Changes to an antibody Fv against an Azospirillum STAS domain-containing protein

The target is a STAS domain-containing protein from Azospirillum: MEDLRESVVVDCSGPMTLAKVDEARDRIRDSMKSARRIDIDCAEAVETSICFIQLLLAARKSAAGRGVALHVRQPISAALRDALERGGFVGAAGSPREAEEFWIGEP

The starting Fv, numbered sequentially along each chain: VH: QVQLQQPGAELVKPGASVKLSCKASGYTSTVDQMNWVKQRPGQGLEWIGNISSYFDLINYNERFKSKATLTVDTSSSTAYMQLSSLTSDDSAVYYCARADFDGDNYDYWGQGTLVTVSA VL: EIVMTQAAPSVPVTPGESVSISCRSSKSFTGSDGKNRIYWFLQRPGQSPQLLIYRVSNRFSGVPDRFSGSGSGTAFTLRISRVEAEDVGVYYCLQAQEVPYTFGAGTKLELK

This is the structural model for those sequences.
Amino acid sequence: MEDLRESVVVDCSGPMTLAKVDEARDRIRDSMKSARRIDIDCAEAVETSICFIQLLLAARKSAAGRGVALHVRQPISAALRDALERGGFVGAAGSPREAEEFWIGEP
Amino acid sequence: QVQLQQPGAELVKPGASVKLSCKASGYTSTVDQMNWVKQRPGQGLEWIGNISSYFDLINYNERFKSKATLTVDTSSSTAYMQLSSLTSDDSAVYYCARADFDGDNYDYWGQGTLVTVSA
Amino acid sequence: EIVMTQAAPSVPVTPGESVSISCRSSKSFTGSDGKNRIYWFLQRPGQSPQLLIYRVSNRFSGVPDRFSGSGSGTAFTLRISRVEAEDVGVYYCLQAQEVPYTFGAGTKLELK
Repeated sequence: MEDLRESVVVDCSGPMTLAKVDEARDRIRDSMKSARRIDIDCAEAVETSICFIQLLLAARKSAAGRGVALHVRQPISAALRDALERGGFVGAAGSPREAEEFWIGEP
Repeated sequence: QVQLQQPGAELVKPGASVKLSCKASGYTSTVDQMNWVKQRPGQGLEWIGNISSYFDLINYNERFKSKATLTVDTSSSTAYMQLSSLTSDDSAVYYCARADFDGDNYDYWGQGTLVTVSA
Repeated sequence: EIVMTQAAPSVPVTPGESVSISCRSSKSFTGSDGKNRIYWFLQRPGQSPQLLIYRVSNRFSGVPDRFSGSGSGTAFTLRISRVEAEDVGVYYCLQAQEVPYTFGAGTKLELK
């Protein structure tokens, strides 16, 4: 008997230090075992680094492989959006539309 | 470019074990999952399982859970699959393949290792 | 476990013809994130599989536009317009929506 929750929210508020990224990784991993849907709340994320972006990309890949829906809640923080634009994940010419939809949602 | 390097062949005896390797070269990402696929001679593809070292998560096809053990050595960028208690039914080509769930899934395949189980 | 059925084990074709290869699933795909993870691969003789179509209808980089994918629910189709000699091989569909991932049995495209 599977005891799955309908959805889980993972709150990523404040400075996303290495310790905070590690905590979020553990919560996401645990949620993948117990929930059908995971929402990542990045509205209050600041000091976002490549490590945080890598976490969310890894989470997307792993959730898809387990049949878990993973979404980044809209809106994302300005800090995260700036980091994504500087890194070419959003706003780059030729970027796949699906990749941008993951980060900033459907237009 | 990413390349997945597999040994070409392994000749093994019934009842033994074999450990197959899949070494990634080029761009290496800890966020990717490594998949393993079996193909018996003249037959179709069968998914064995995959492994994510990032989340320490392994998914097995239940049919292979007692046969295959997946591991990864991130320091050498090498994934492994051990097959135990070999029988003639295990004679097949075994592929490793990287998965990318956002549009690039299964876009890198090894050349496959032919495992022959013979007395 | 989701069974993927490719009812035709082989399809003979003359170069220049168009052909469709069908794949049916034992479960309707209404994925929890709204994406259907149905893939099409070509395996040419003596080679590893190569990706053609990802998530039902998206062509993988470098794949000619004569290849297209479509479908919904339980029925999925790979269409090859103006078949060329290099297109011979075995075509597999794959669902990667749920563990265990499952392939269809394959459809061999043969020249007449």

All structures and outcomes here are computed predictions, not measurements, and real binding may differ.

The first step is heavy p.Asn59Phe in CDR-H2, where the asparagine hydrogen bonds to target Arg66. The variant is expected to be a weaker binder than the starting design, which remains the reference. No reliable pose emerges, but phenylalanine has no polar group to offer the arginine, so the lost hydrogen bond or the added bulk may be responsible.

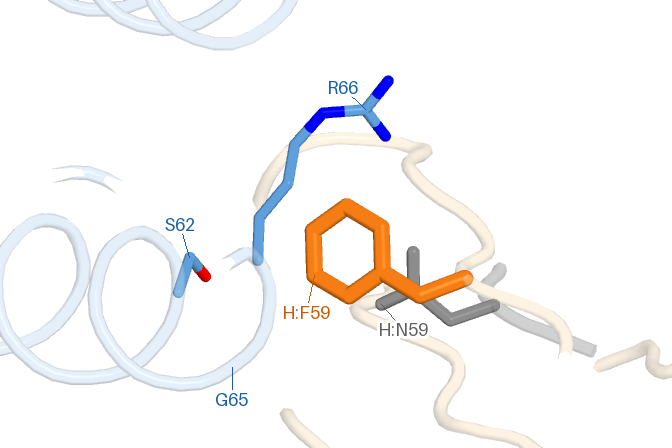
Heavy p.Asn59Phe, with the old side chain in gray, the new one in orange, and target Ser62, Gly65 and Arg66 in blue. These views use one predicted model apiece and draw its polar contacts as dashes; only those that persist from model to model count as bonds in the text.

Next comes heavy p.Val31Ser, at a CDR-H1 position with no consistent target contact. Predicted binding is reduced, and the change is dropped. The complex cannot be modelled with confidence, and contacts do not explain the loss. Perhaps a nonpolar side chain here helps shape the loop.

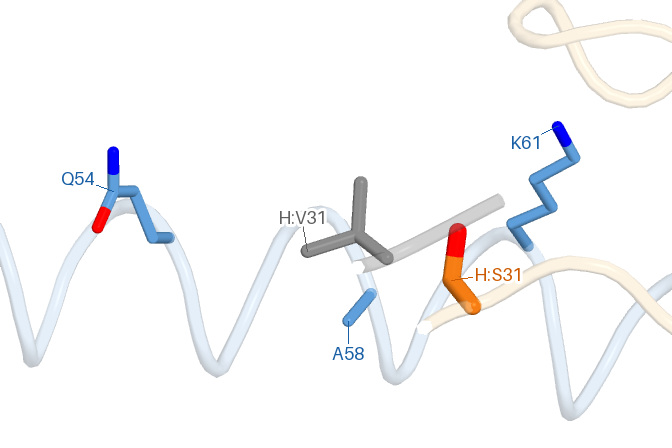
Heavy p.Val31Ser, with target Gln54, Ala58 and Lys61.

Heavy p.Phe55Tyr adds a hydroxyl to a CDR-H2 ring lying among the target's helical residues Arg25, Ile28, Arg29, Met32, Leu55, Ala58, Ala59 and Ser62. This is predicted to weaken binding, so phenylalanine stays. The tyrosine's placement is uncertain, but this largely nonpolar pocket probably lacks the room or a hydrogen bonding partner for a hydroxyl.

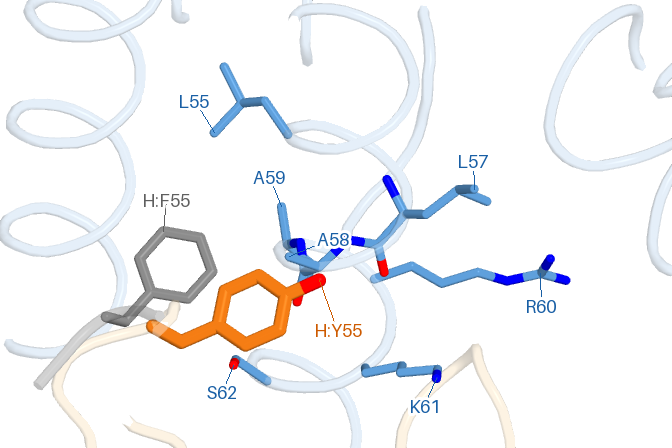
Heavy p.Phe55Tyr overlaid on the reference pose, with target Leu55, Ala58, Ala59 and Ser62.

The fourth step combines heavy p.Val31Glu, light p.Arg37Val and light p.Asn58His. Heavy Val31 has no regular partner, light Arg37 rests against target Ala64, and light Asn58 grazes target Glu98. The combination is expected to be a weaker binder and is set aside. It yields no trustworthy pose. Losing the Ala64 contact or putting a charge at heavy 31 could matter, but the effects cannot be separated.

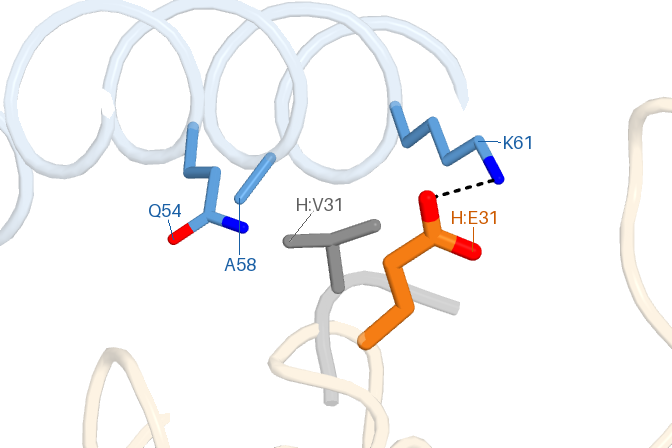
Heavy p.Val31Glu, with target Gln54, Ala58 and Lys61.

Heavy p.Tyr54Asp replaces a CDR-H2 ring that lies against target Arg25, Leu55 and Ala58. Predicted binding is reduced, and the reference stands. The new contacts are unresolved. Although aspartate could in principle pair with the arginine, it is probably too short and polar to cover the leucine and alanine as a ring does.

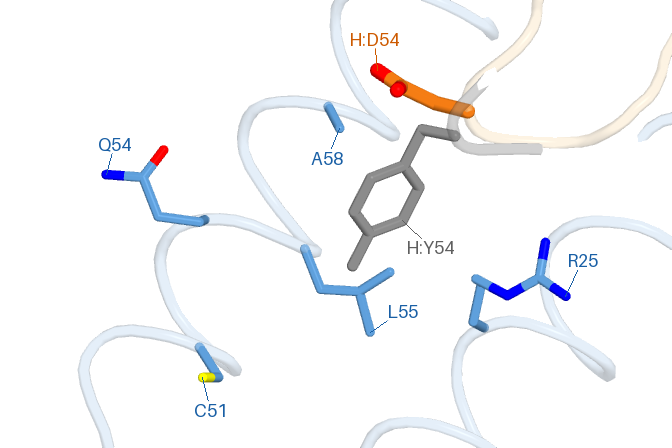
Heavy p.Tyr54Asp, with target Arg25, Leu55 and Ala58.

The sixth step combines heavy p.Ala99Leu and p.Tyr106Glu in CDR-H3 with light p.Val99Leu in CDR-L3. Neither heavy residue consistently meets the target, while light Val99 just brushes target Gly65. Together they are predicted to strengthen binding, and all three enter the reference. Heavy Glu106 forms a salt bridge with target Lys61, light Leu99 leans on target Arg66, and heavy Asn50 gains a hydrogen bond to the backbone of target Gly65. Heavy Leu99 still has no lasting contact. Both charge pairing and the light-chain leucine's longer reach are plausible contributors, though no single change can be credited.

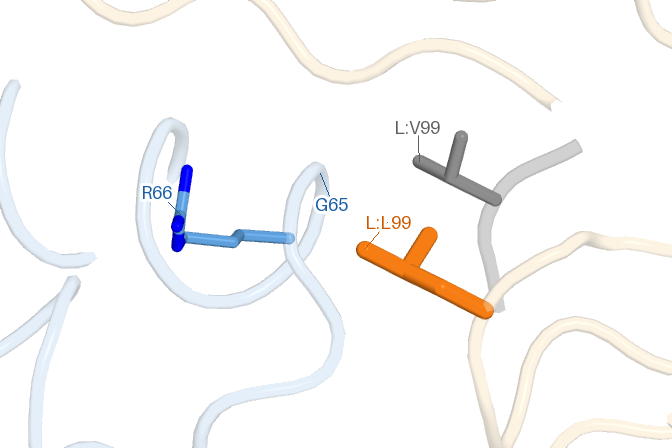
Light p.Val99Leu, with target Gly65 and Arg66.

Heavy p.Tyr54Arg, p.Asn59Arg and p.Gly103Tyr come together next. Heavy Tyr54 covers target Arg25, Leu55 and Ala58 and has a backbone hydrogen bond with that arginine. Heavy Asn59 lies against and hydrogen bonds to target Arg66, and heavy Gly103 skims target Arg60. This variant is expected to be a much weaker binder and is discarded. Its pose is unreliable. New arginines near target Arg25 and Arg66 suggest charge repulsion, although losing the ring or the flexible glycine could also contribute.

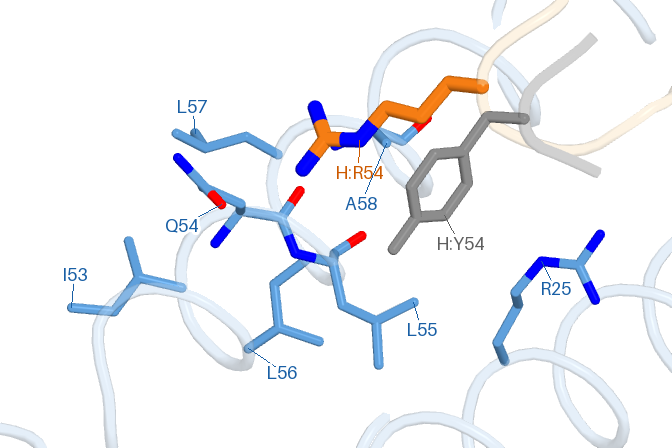
Heavy p.Tyr54Arg overlaid on the reference pose, with target Arg25, Leu55 and Ala58.

Heavy p.Val31Leu enlarges the CDR-H1 valine, which still lacks a stable target contact. Predicted binding is essentially unchanged, and the reference keeps valine. Leucine finds no partner either, although heavy Leu57 now touches target Arg66. Set beside the serine result, this suggests that nonpolar character matters more here than exact size.

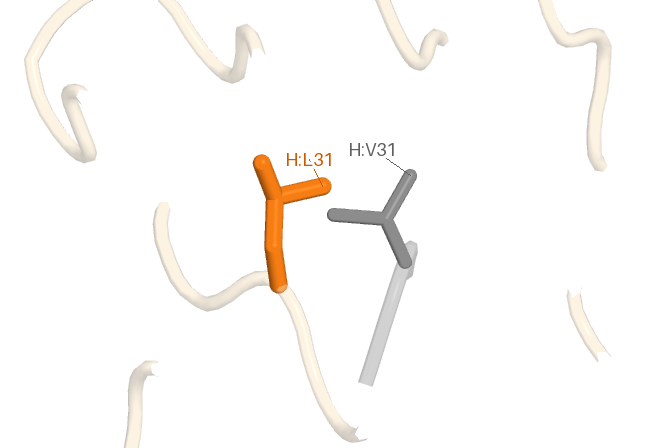
Heavy p.Val31Leu, with no target residue close enough to draw.

Heavy p.Ser52Gly removes a CDR-H2 side chain that only just reaches target Ser62. Predicted binding is improved, making this the new reference. Glycine has no persistent target contact, so contacts do not account for the gain. It may relieve crowding or let the loop carrying heavy Tyr54 and Phe55 settle more comfortably.

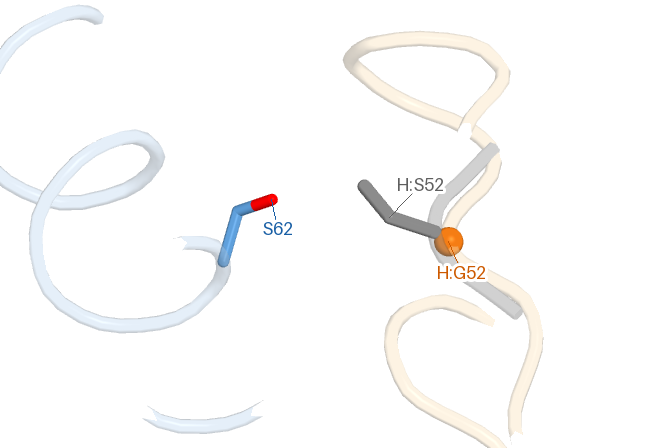
Heavy p.Ser52Gly, with target Ser62.

The tenth step repeats heavy p.Val31Leu with heavy Gly52 in place and the valine still not engaging the target. The variant is expected to be neither a stronger nor a weaker binder, and is not kept. Leucine again stays out of steady contact, consistent with either nonpolar residue serving the loop.

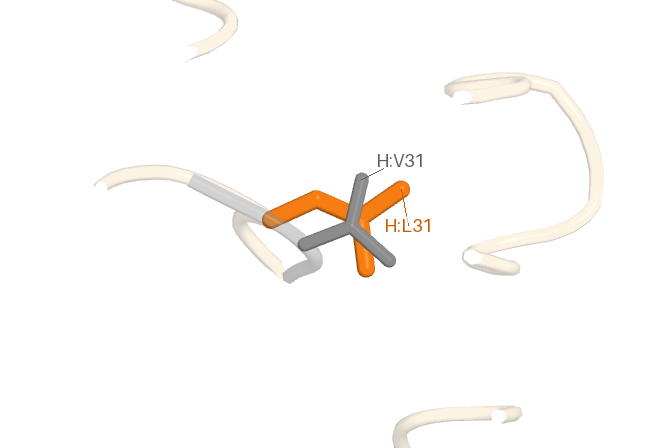
Heavy p.Val31Leu, with no target residue near enough to show.

Heavy p.Phe55Arg replaces the ring in the pocket around target Ile28, Met32 and Leu55, at a position that also has a backbone hydrogen bond with target Arg29. It is predicted to weaken binding greatly and is rejected. No dependable arrangement is found. Burying a charge among nonpolar residues, with target Arg25 and Arg29 alongside, is likely even more costly than burying tyrosine's hydroxyl.

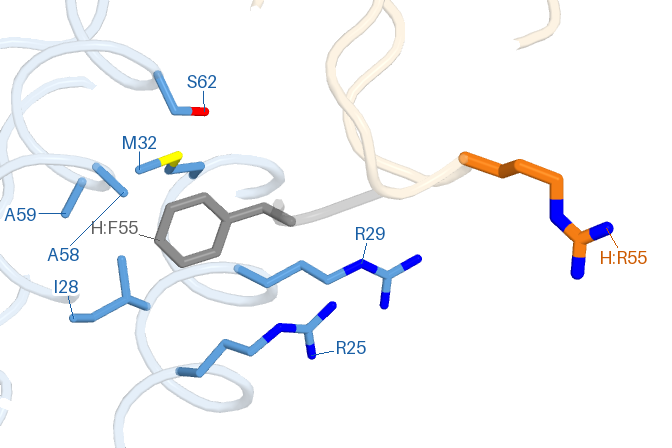
Heavy p.Phe55Arg overlaid on the reference pose, with target Arg25, Ile28, Arg29 and Met32.

Light p.Leu99Ala shortens the side chain resting on target Arg66. Predicted binding is about the same, and leucine is retained. Alanine makes only glancing contact with the arginine. Heavy Ile58 gains a backbone hydrogen bond with target Arg66, heavy Asn59 loses its hydrogen bond there, and heavy Phe55 loses touch with target Met32. These shifts may offset one another, and light Leu99 appears dispensable in this background.

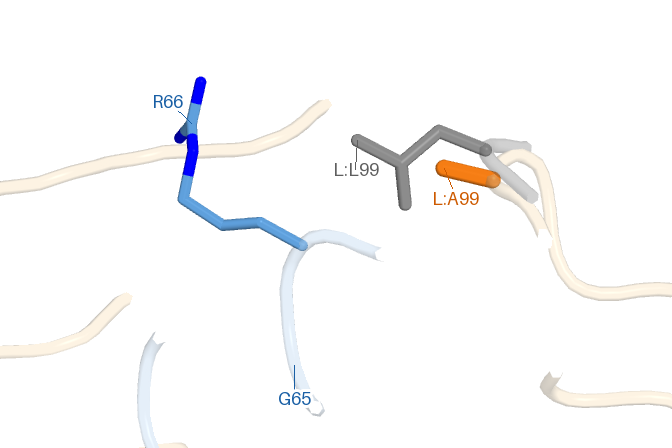
Light p.Leu99Ala, with target Gly65 and Arg66.

Heavy p.Phe55Pro alters both the pocket-filling side chain and the backbone at its hydrogen bond with target Arg29. Predicted binding is sharply reduced, so the reference holds. The variant cannot be placed with any certainty. Proline is probably too small for the pocket, and its constrained backbone, which has no amide hydrogen, may distort the loop.

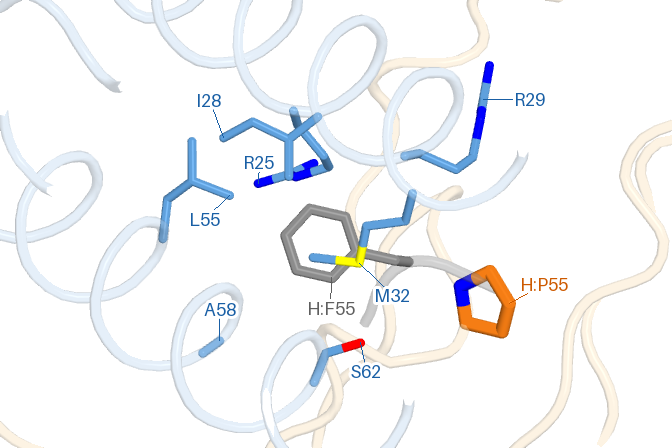
Heavy p.Phe55Pro, with target Ile28, Arg29, Met32 and Leu55.

Heavy p.Leu57Ile moves the branch point of a CDR-H2 side chain that contacts target Arg29, Met32, Lys33 and Arg66. This leaves predicted binding roughly unchanged and is not carried forward. Isoleucine keeps the contacts with target Arg29 and Met32, suggesting that the other two add little.

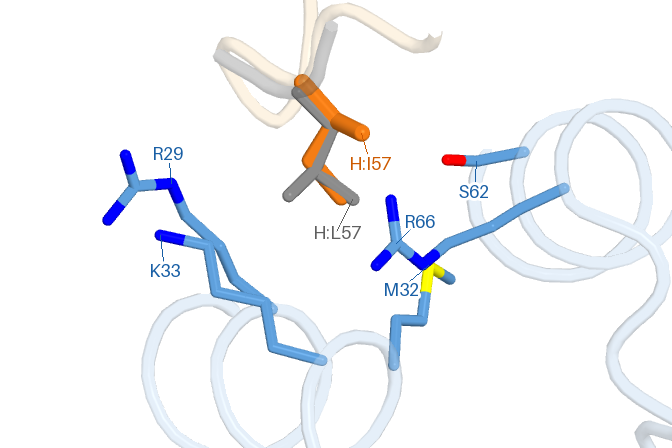
Heavy p.Leu57Ile, with target Arg29, Met32, Lys33 and Arg66.

In CDR-H3, heavy p.Asp102Pro replaces a residue in marginal contact with target Arg60 and Ala64. The result is expected to be a weaker binder, and aspartate stays. Proline does sit against target Ala64, but that may not make up for stiffening the loop or removing a negative charge near target Arg60.

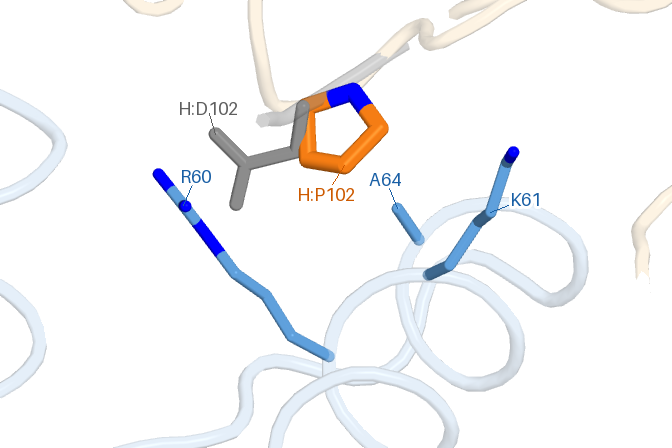
Heavy p.Asp102Pro, with target Arg60, Lys61 and Ala64.

Light p.Tyr101His changes a CDR-L3 residue that lies on target Gly65 and hydrogen bonds to the backbone of target Ala64, Gly65, Arg66 and Gly67, where a helix ends. The change is predicted to strengthen binding and joins the reference. Histidine keeps only the hydrogen bond to target Gly65, while heavy Asp100 now presses against target Lys61. The smaller ring may let CDR-H3 seat better against the helix, outweighing the lost contacts.

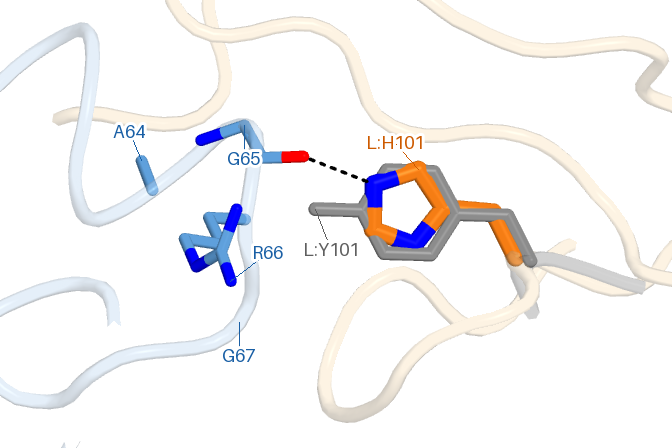
Light p.Tyr101His, with target Ala64, Gly65, Arg66 and Gly67.

Heavy p.Asp56Lys reverses the charge of a CDR-H2 residue that has a salt bridge with target Arg25 and a backbone hydrogen bond with target Arg29. Predicted binding is little changed, and the reference keeps aspartate. Lysine preserves the backbone bond, but the salt bridge disappears, as does the backbone hydrogen bond between heavy Tyr54 and target Arg25. That charge pair may be worth little, perhaps because water competes for it.

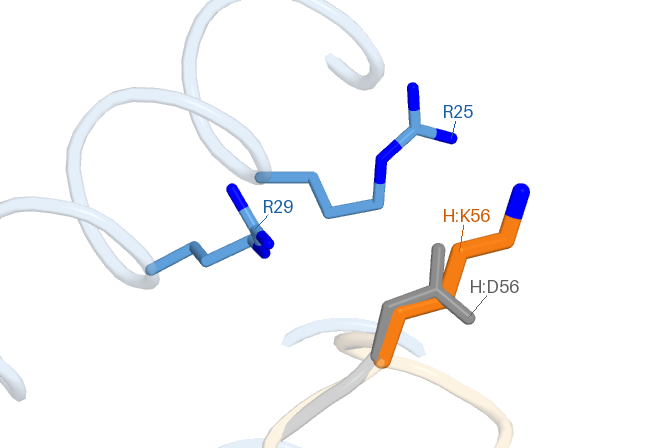
Heavy p.Asp56Lys, with target Arg25 and Arg29.

The best design overall carries heavy p.Ser52Gly, p.Ala99Leu and p.Tyr106Glu with light p.Val99Leu and p.Tyr101His. It is expected to be a much stronger binder than the starting Fv, and its interface is predicted with confidence.

Its sequence: VH: QVQLQQPGAELVKPGASVKLSCKASGYTSTVDQMNWVKQRPGQGLEWIGNIGSYFDLINYNERFKSKATLTVDTSSSTAYMQLSSLTSDDSAVYYCARLDFDGDNEDYWGQGTLVTVSA VL: EIVMTQAAPSVPVTPGESVSISCRSSKSFTGSDGKNRIYWFLQRPGQSPQLLIYRVSNRFSGVPDRFSGSGSGTAFTLRISRVEAEDVGVYYCLQAQELPHTFGAGTKLELK

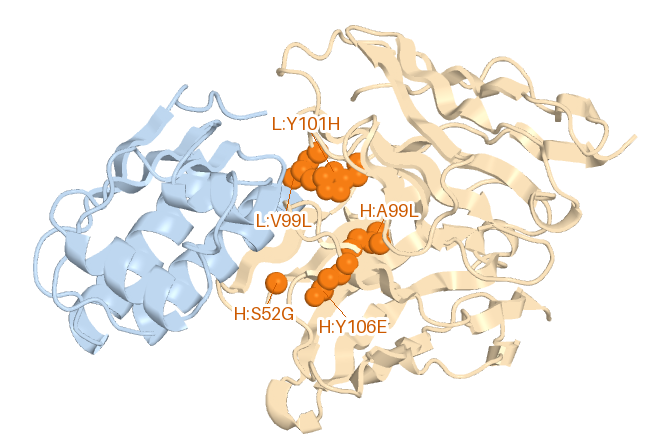
The whole final complex, with the target in pale blue, the binder in pale orange, and side chains that differ from the start as orange spheres.

Against this target, the predictions favor a nonpolar anchor in CDR-H2. Heavy Phe55 fills the pocket between helices and is preferred over tyrosine, arginine and proline. Beside it, they favor the ring of heavy Tyr54, leucine or isoleucine at heavy 57, and glycine over serine at heavy 52. Heavy 31 does best when nonpolar, despite lacking a steady contact.

At the helix end around target Gly65 and Arg66, the predictions favor modestly sized hydrogen bonding residues: heavy Asn59 and light His101, accompanied by the untested heavy Asn50. Light 99 accepts leucine or alanine.

Acidic CDR-H3 residues appear to suit target Arg60 and Lys61, which form salt bridges with heavy Asp102 and Asp100, respectively, in the final model. The earlier bridge from heavy Glu106 no longer appears there. Light Lys35 pairs with target Glu101 and Glu106, and light Arg55 with target Glu98, though no step tests their value.

The predictions argue most clearly against polarity or proline at heavy 55, aspartate at heavy 54, phenylalanine at heavy 59 and proline at heavy 102. Arginines at heavy 54 and 59 are suspect, though tried only in combination, while lysine is tolerated at heavy 56. Overall, a well-filled pocket and comfortably seated loops seem to matter more to predicted binding than keeping every polar contact.